# Mutating a nanobody against a ribbon-helix-helix antitoxin

The target is a ribbon-helix-helix domain protein from Bacteroidaceae, the antitoxin component of a toxin-antitoxin system.

Target sequence: MAKIIEYKTLKKRIVRAISKGNHSTKYIIEAVECELQYRDFCRAIAELQCEGIVSYSDELEGYYLTK

Starting nanobody, numbered sequentially: QVQLQESGGGLVQAGGSLRLSCAASGSISSFNSMGWYRQAPGKQRELVAHSASDGSTDYADSVKGRFTISRDNAKNTVYLQMNSLKPEDTAVYYCNAMYIDRSLDGGNYWGQGTQVTVSS

The two are predicted to dock like this:
Amino acid sequence: MAKIIEYKTLKKRIVRAISKGNHSTKYIIEAVECELQYRDFCRAIAELQCEGIVSYSDELEGYYLTK
Amino acid sequence: QVQLQESGGGLVQAGGSLRLSCAASGSISSFNSMGWYRQAPGKQRELVAHSASDGSTDYADSVKGRFTISRDNAKNTVYLQMNSLKPEDTAVYYCNAMYIDRSLDGGNYWGQGTQVTVSS
């Protein structure tokens, strides 16, 4: 049974998953185990990008930590 | 199958305004989110404005207070009102929409981009 992750914790886990080499939407969601929270994922990844923590690479089709 | 078509780009003097439009067509009528990215030469593509399906909005700090994202659901269209434009806003602007289905094979859909050039 999948757990519901508190939103602040969800954002932290997304960053960690990316730092461990998960870059596609599917791989990040699977690594965080947030399959039931896809709406929260969409919002969280957008917030992280607006905060300058995460960037999207068009060339690599995935999310990366902003340098 | 989804098509995103941007319009409204162009050349404008600093301090001016532009309104970008992005019309979505195809089989998806309800996206999880829509947004606007921009990419300047030699830089990574950055998200500048985002609109979630629940109506919430988010903005990059560099555009907050100057840019406004909005939607017209009847036209399946998202807009970016850009005010008080600066030369540093010069970039290609891309419309983005996200749809994630139960298979987790959802993805990002992109328009072709529209050039915005802000002269001093």

All structures here are predicted, and all binding changes are computed from them rather than measured.

## The CDR loops around target Tyr63 and Cys42

Round 1 tests Ser53Thr + Asn108Phe on the starting nanobody, and the pair is predicted to hurt binding badly. Binder Ser53 only grazes target Arg39, while binder Asn108 hydrogen-bonds to target Tyr63. A phenylalanine side chain cannot make that bond, a plausible cause, but the variant has no reliable pose to check. The starting design remains the incumbent, the best so far, on which the next mutations are made.

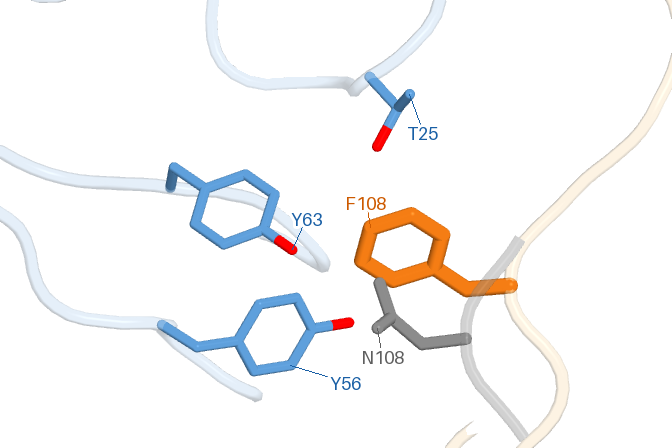
Asn108Phe near target Thr25, Tyr56 and Tyr63, with the old side chain gray, the new one orange and target residues blue. Throughout, dashed lines are the polar contacts of just the one model drawn; a bond that most other predictions lack is treated as absent in the text.

In round 2, Asn32Asp + Met98Val is about neutral as far as modelled binding goes. Binder position 32 keeps target Tyr38 but loses target Cys42, which the shorter valine also reaches less well than methionine. Hydrogen bonds to target Ser55 and Tyr63 disappear too, so the contacts don't explain the tie. The incumbent stays.

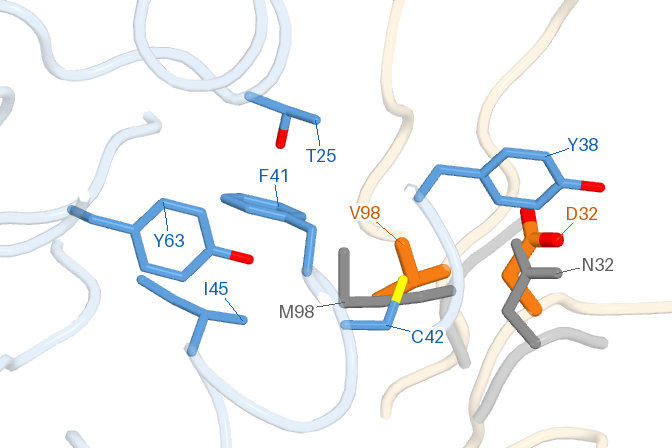
Asn32Asp + Met98Val near target Tyr38, Phe41 and Cys42.

For round 3's Asn32Tyr + Ile100Leu, predicted association is on par with the incumbent. The larger tyrosine adds target Arg39 to its packing, while leucine keeps target Ile29 and trades target Thr25 and Cys42 for Tyr38. The pose shifts, moving binder Tyr37 from target Gln49 to Ala46 and Cys50. Gains and losses may cancel, and neither mutation is kept.

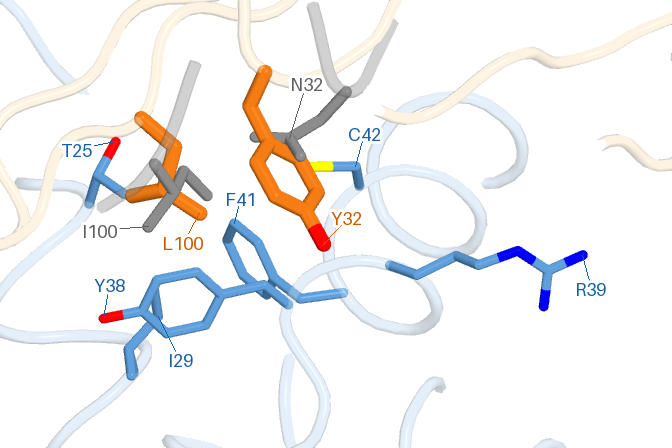
Asn32Tyr + Ile100Leu near target Ile29, Tyr38, Arg39 and Cys42.

## CDR2 and the middle of CDR3

Round 4's Asp54Tyr + Ser56Trp is expected to be detrimental to binding, and is dropped. Binder Asp54 forms a salt bridge with target Arg43, which binder Ser56 just brushes. Two bulky aromatics remove that charge pairing and may crowd the loop, though no dependable pose confirms it.

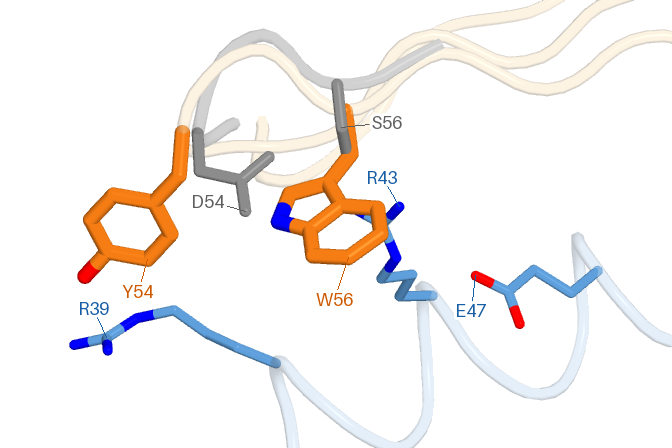
Asp54Tyr + Ser56Trp laid onto the earlier design's pose, near target Arg39, Arg43 and Glu47.

Round 5 evaluates Leu104His + Asn108Ser, which hurts computed binding and is discarded. Binder Leu104 lies against target Lys26, Ile29, Glu30 and Glu35. Histidine may be too polar to replace that packing, and serine may be too short to reach target Tyr63. The variant cannot be placed confidently, so both ideas are conjecture.

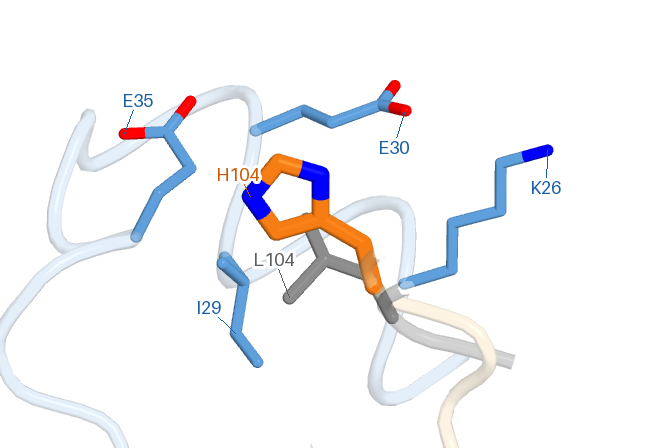
Leu104His near target Lys26, Ile29, Glu30 and Glu35.

In round 6, Ser56Gly + Gly107Lys is beneficial for predicted binding and becomes the incumbent. Binder Gly107 has no steady contact, whereas lysine lays its long chain on target Tyr56 and forms a salt bridge with target Asp58. Binder position 56 remains peripheral, now skimming target Arg39.

The pose also shifts. Binder Tyr37 gives up its hydrogen bond to target Gln49 to settle on target Ala46 and Cys50, while binder Asn32 loses its packing. The lysine is the tempting explanation, but neither mutation is tested alone.

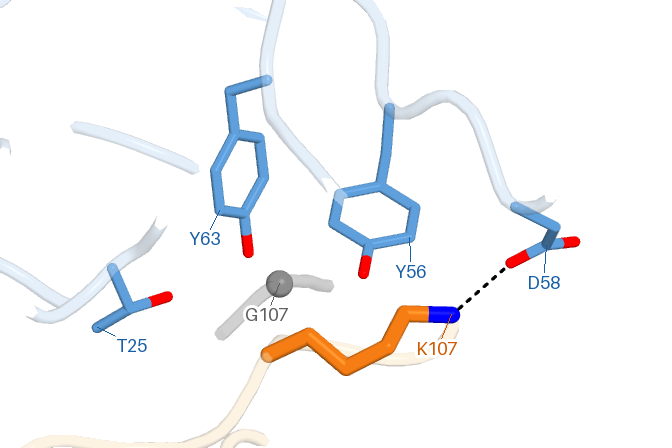
Gly107Lys near target Tyr56, Asp58 and Tyr63, with the old binder laid onto the new pose.

With Leu104Ile + Asp105Ser in round 7, modelled association is strongly disfavored, so the incumbent stands. Binder Leu104 now rests on target Lys26 and Tyr38 and makes a backbone-to-backbone hydrogen bond with that lysine. Isoleucine hardly reaches the lysine, perhaps because branching close to the backbone alters the loop. Serine loses the aspartate's faint contact with the same residue, and binder Trp110 loses its hydrogen bond to target Gln49.

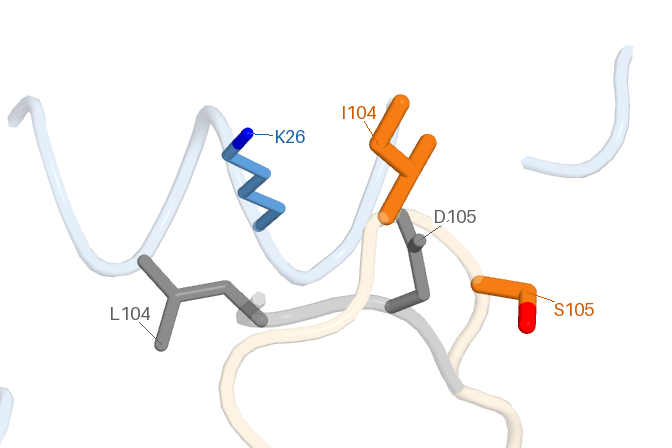
Leu104Ile + Asp105Ser near target Lys26, with the old binder laid onto the new pose.

Round 8's Thr57Leu + Asp58Gly is expected to be neutral for binding and is not kept. Binder Thr57 has a backbone hydrogen bond to target Arg39, and binder Asp58 forms salt bridges with target Arg39 and Arg43. All of these go, but the pose shifts and binder Tyr37 regains its bond to target Gln49, which may help compensate.

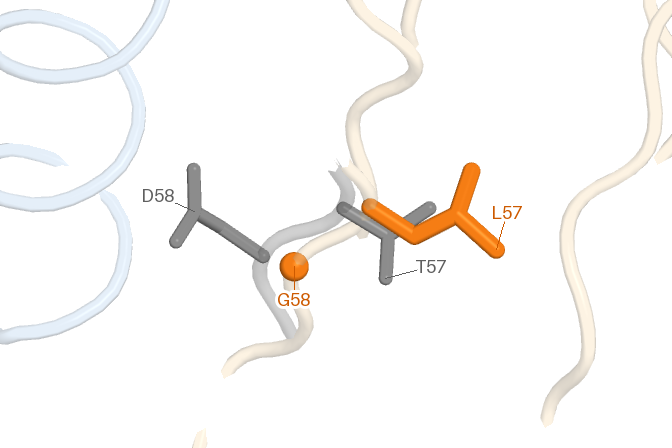
Thr57Leu + Asp58Gly, with the old binder laid onto the new pose and no target residue close enough to draw.

Round 9 tests Asp58Asn + Ile100Thr, which neither helps nor hurts predicted binding. The uncharged asparagine leaves the target arginines for target Cys50, and binder position 100 moves from target Thr25 and Phe41 to Tyr38. Again the pose shifts and binder Tyr37 bonds to target Gln49, suggesting an alternative, comparable fit. The incumbent is unchanged.

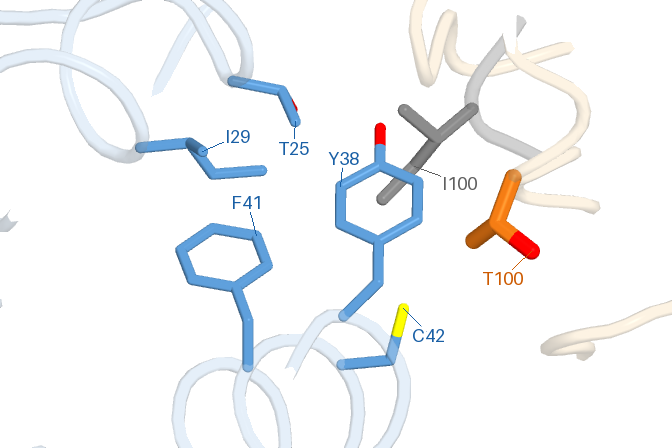
Ile100Thr near target Thr25, Tyr38 and Phe41.

## CDR3 against target Thr25, Phe41 and Gln49

In round 10, Asn108Gln alone is detrimental as far as computed binding goes, and is dropped. Binder Asn108 hydrogen-bonds to target Gln49 and Tyr63, with a backbone bond to the latter as well. Glutamine still bonds to target Tyr63 and leans on target Tyr56, but the other bonds vanish, as does the one from binder Gly106 to target Thr25. CDR2 also loses links to target Arg39. The amide group is the same, so the extra length is the likely problem.

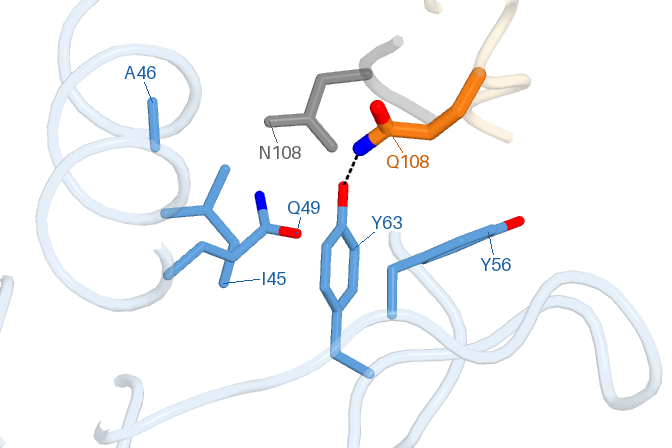
Asn108Gln near target Gln49, Tyr56 and Tyr63.

For round 11's Met98Phe + Ser103Asn, predicted association is favored over the incumbent, and both mutations carry forward. Phenylalanine keeps methionine's contacts with target Phe41 and Cys42 and extends to target Ile45. Binder position 103 only brushes target Lys26 either way. Better filling of a hydrophobic patch probably explains the gain, although the mutations are not separated. It comes despite binder Lys107 losing its salt bridge.

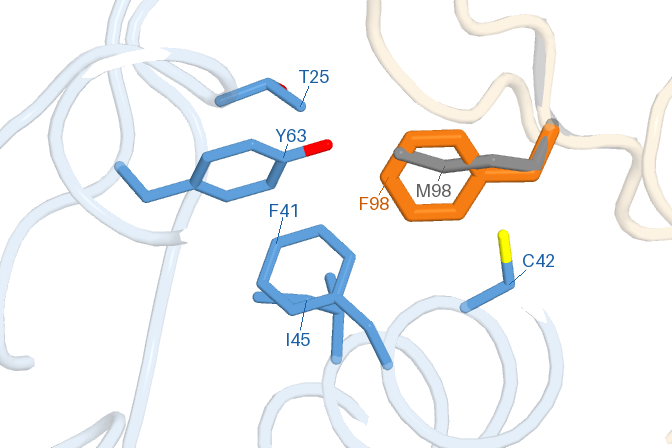
Met98Phe near target Phe41, Cys42 and Ile45.

Round 12's Ile100Val is expected to weaken binding relative to this new incumbent, and is rejected. One carbon smaller, valine holds target Thr25 but exchanges target Phe41 for Tyr38. Binder Phe98 picks up extra packing and binder Lys107 recovers its salt bridge, yet these don't make up the difference. Isoleucine's reach seems to matter in this pose, even though threonine is tolerated in round 9's shifted one.

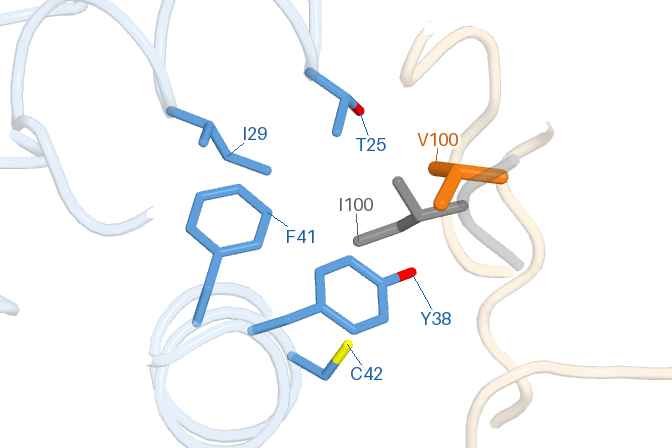
Ile100Val near target Thr25, Tyr38 and Phe41.

Round 13 evaluates Gly106His + Asn108Thr, which sharply hurts modelled binding and is set aside. Binder Gly106 makes a backbone hydrogen bond to target Thr25, where a side chain may not fit. Threonine probably cannot reproduce asparagine's bonds to target Gln49 and Tyr63. No trustworthy pose emerges, and either mutation could be responsible.

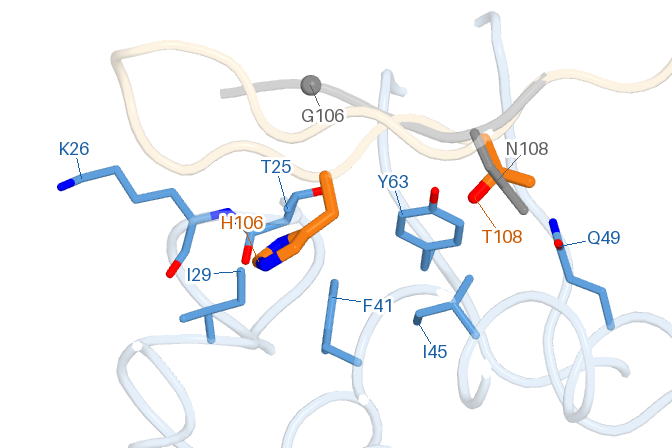
Gly106His + Asn108Thr laid onto the earlier design's pose, near target Thr25, Gln49 and Tyr63.

In round 14, Phe98Trp + Asp105Ile is highly detrimental to predicted binding, and the incumbent holds. Tryptophan may be too large for the patch at target Phe41, Cys42 and Ile45, while isoleucine removes a negative charge near target Lys26. Without a reliable pose, the cause stays open.

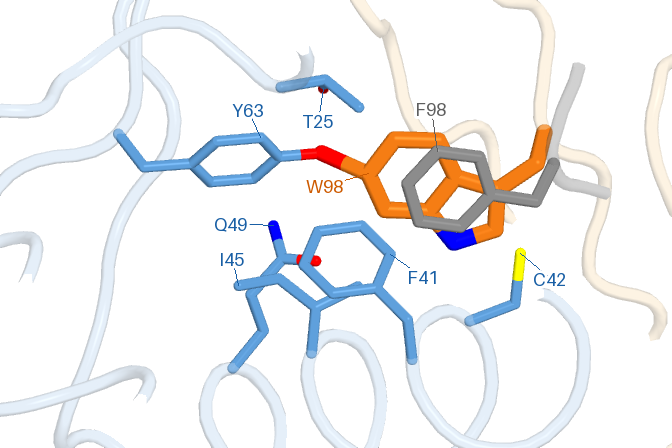
Phe98Trp near target Phe41, Cys42 and Ile45.

## The loops facing target Lys26, Tyr38 and Arg39

With round 15's Asn32Asp + Asn103Trp, computed association is strongly disfavored, and the pair is dropped. Local contacts don't explain it, since binder position 32 meets target Tyr38 and binder position 103 skims target Lys26 both before and after. The effect may be indirect: binder Ile100 leaves target Phe41, and binder Gln44 and Trp110 lose their hydrogen bonds to target Glu51 and Gln49, respectively.

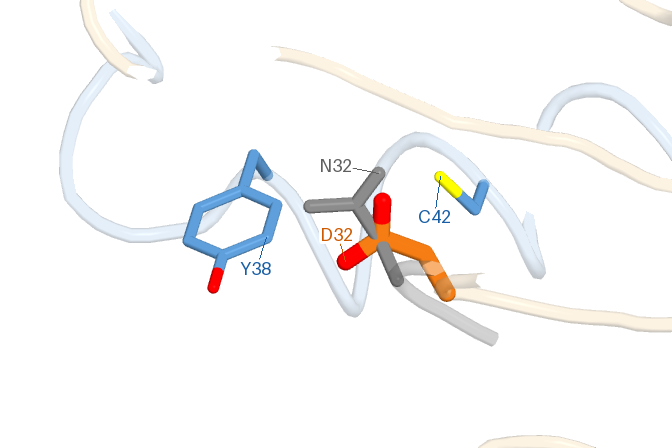
Asn32Asp near target Tyr38 and Cys42.

Round 16's Asp58Thr + Asp105Thr is expected to be neutral for binding and is not adopted. Binder position 58 trades its arginine salt bridges for packing against target Glu47 and Cys50, while binder position 105 still just grazes target Lys26. As in rounds 8 and 9, the pose shifts and binder Tyr37 returns to target Gln49, possibly offsetting the lost charge pairing.

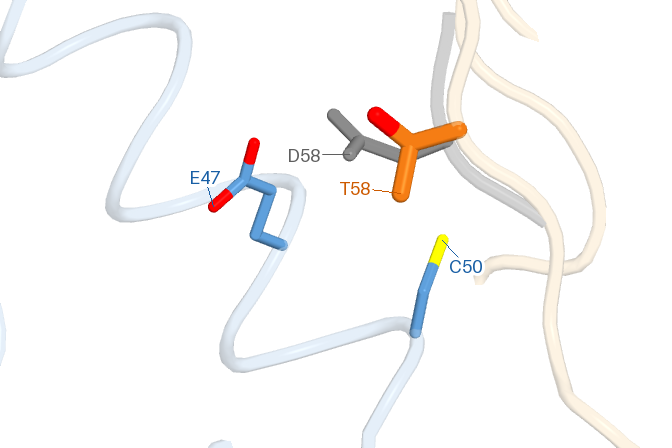
Asp58Thr near target Glu47 and Cys50, with the old binder laid onto the new pose.

Round 17 tests Ala52Gly, which helps predicted binding and becomes the incumbent. Alanine presses against target Arg39, whereas glycine makes only slight contact. Meanwhile binder His50 gains packing on that arginine, and binder Leu47 on target Arg43 and Glu47. Removing a methyl group apparently lets these neighbors settle against the target helix.

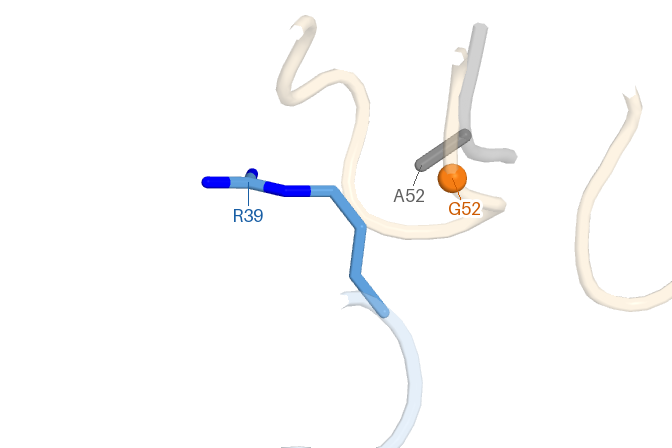
Ala52Gly near target Arg39.

## The whole interface

The best design overall carries Ala52Gly + Ser56Gly + Met98Phe + Ser103Asn + Gly107Lys. It is predicted to bind far better than the start, with a confidently modelled interface.

Final sequence: QVQLQESGGGLVQAGGSLRLSCAASGSISSFNSMGWYRQAPGKQRELVAHSGSDGGTDYADSVKGRFTISRDNAKNTVYLQMNSLKPEDTAVYYCNAFYIDRNLDGKNYWGQGTQVTVSS

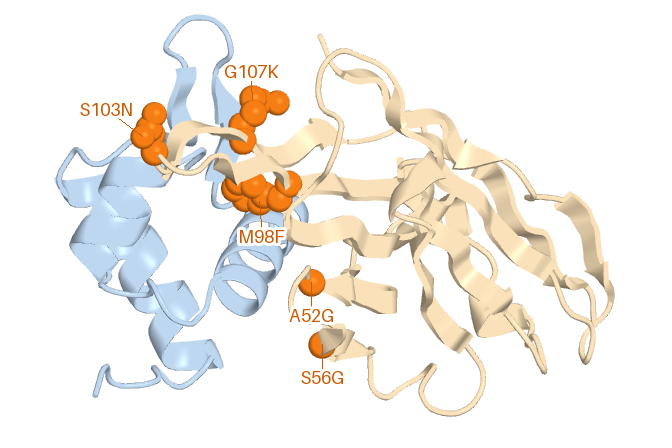
The final complex, with the target pale blue, the binder pale orange and side chains that differ from the start as orange spheres.

The predictions favor closely sized hydrophobic side chains in CDR3. Binder Phe98 covers target Thr25, Phe41, Cys42 and Ile45, binder Ile100 reaches target Phe41, and binder Leu104 lies along target Lys26, Ile29 and Tyr38. Beside them, the preferred binder residues are Gly106 for its backbone bond, Lys107 against target Tyr56, and Asn108 bonding to target Gln49 and Tyr63. The binder's framework Tyr37 and Trp110, never mutated here, cover target Ala46 and Cys50.

In CDR2, the predictions favor glycine at 52, with glycine at 56 supported only as part of a pair. Binder Asp54 pairs with target Arg39, and binder Asp58 with target Arg39 and Arg43, although the latter aspartate appears replaceable through a change of pose.

The clearest things the predictions disfavor are lengthening binder Asn108 and trimming binder Ile100 to valine. Variants with bulky residues at binder positions 54, 56, 103 or 106, tryptophan at 98, or a replacement for Leu104 also fare poorly, though that evidence comes only from paired mutations.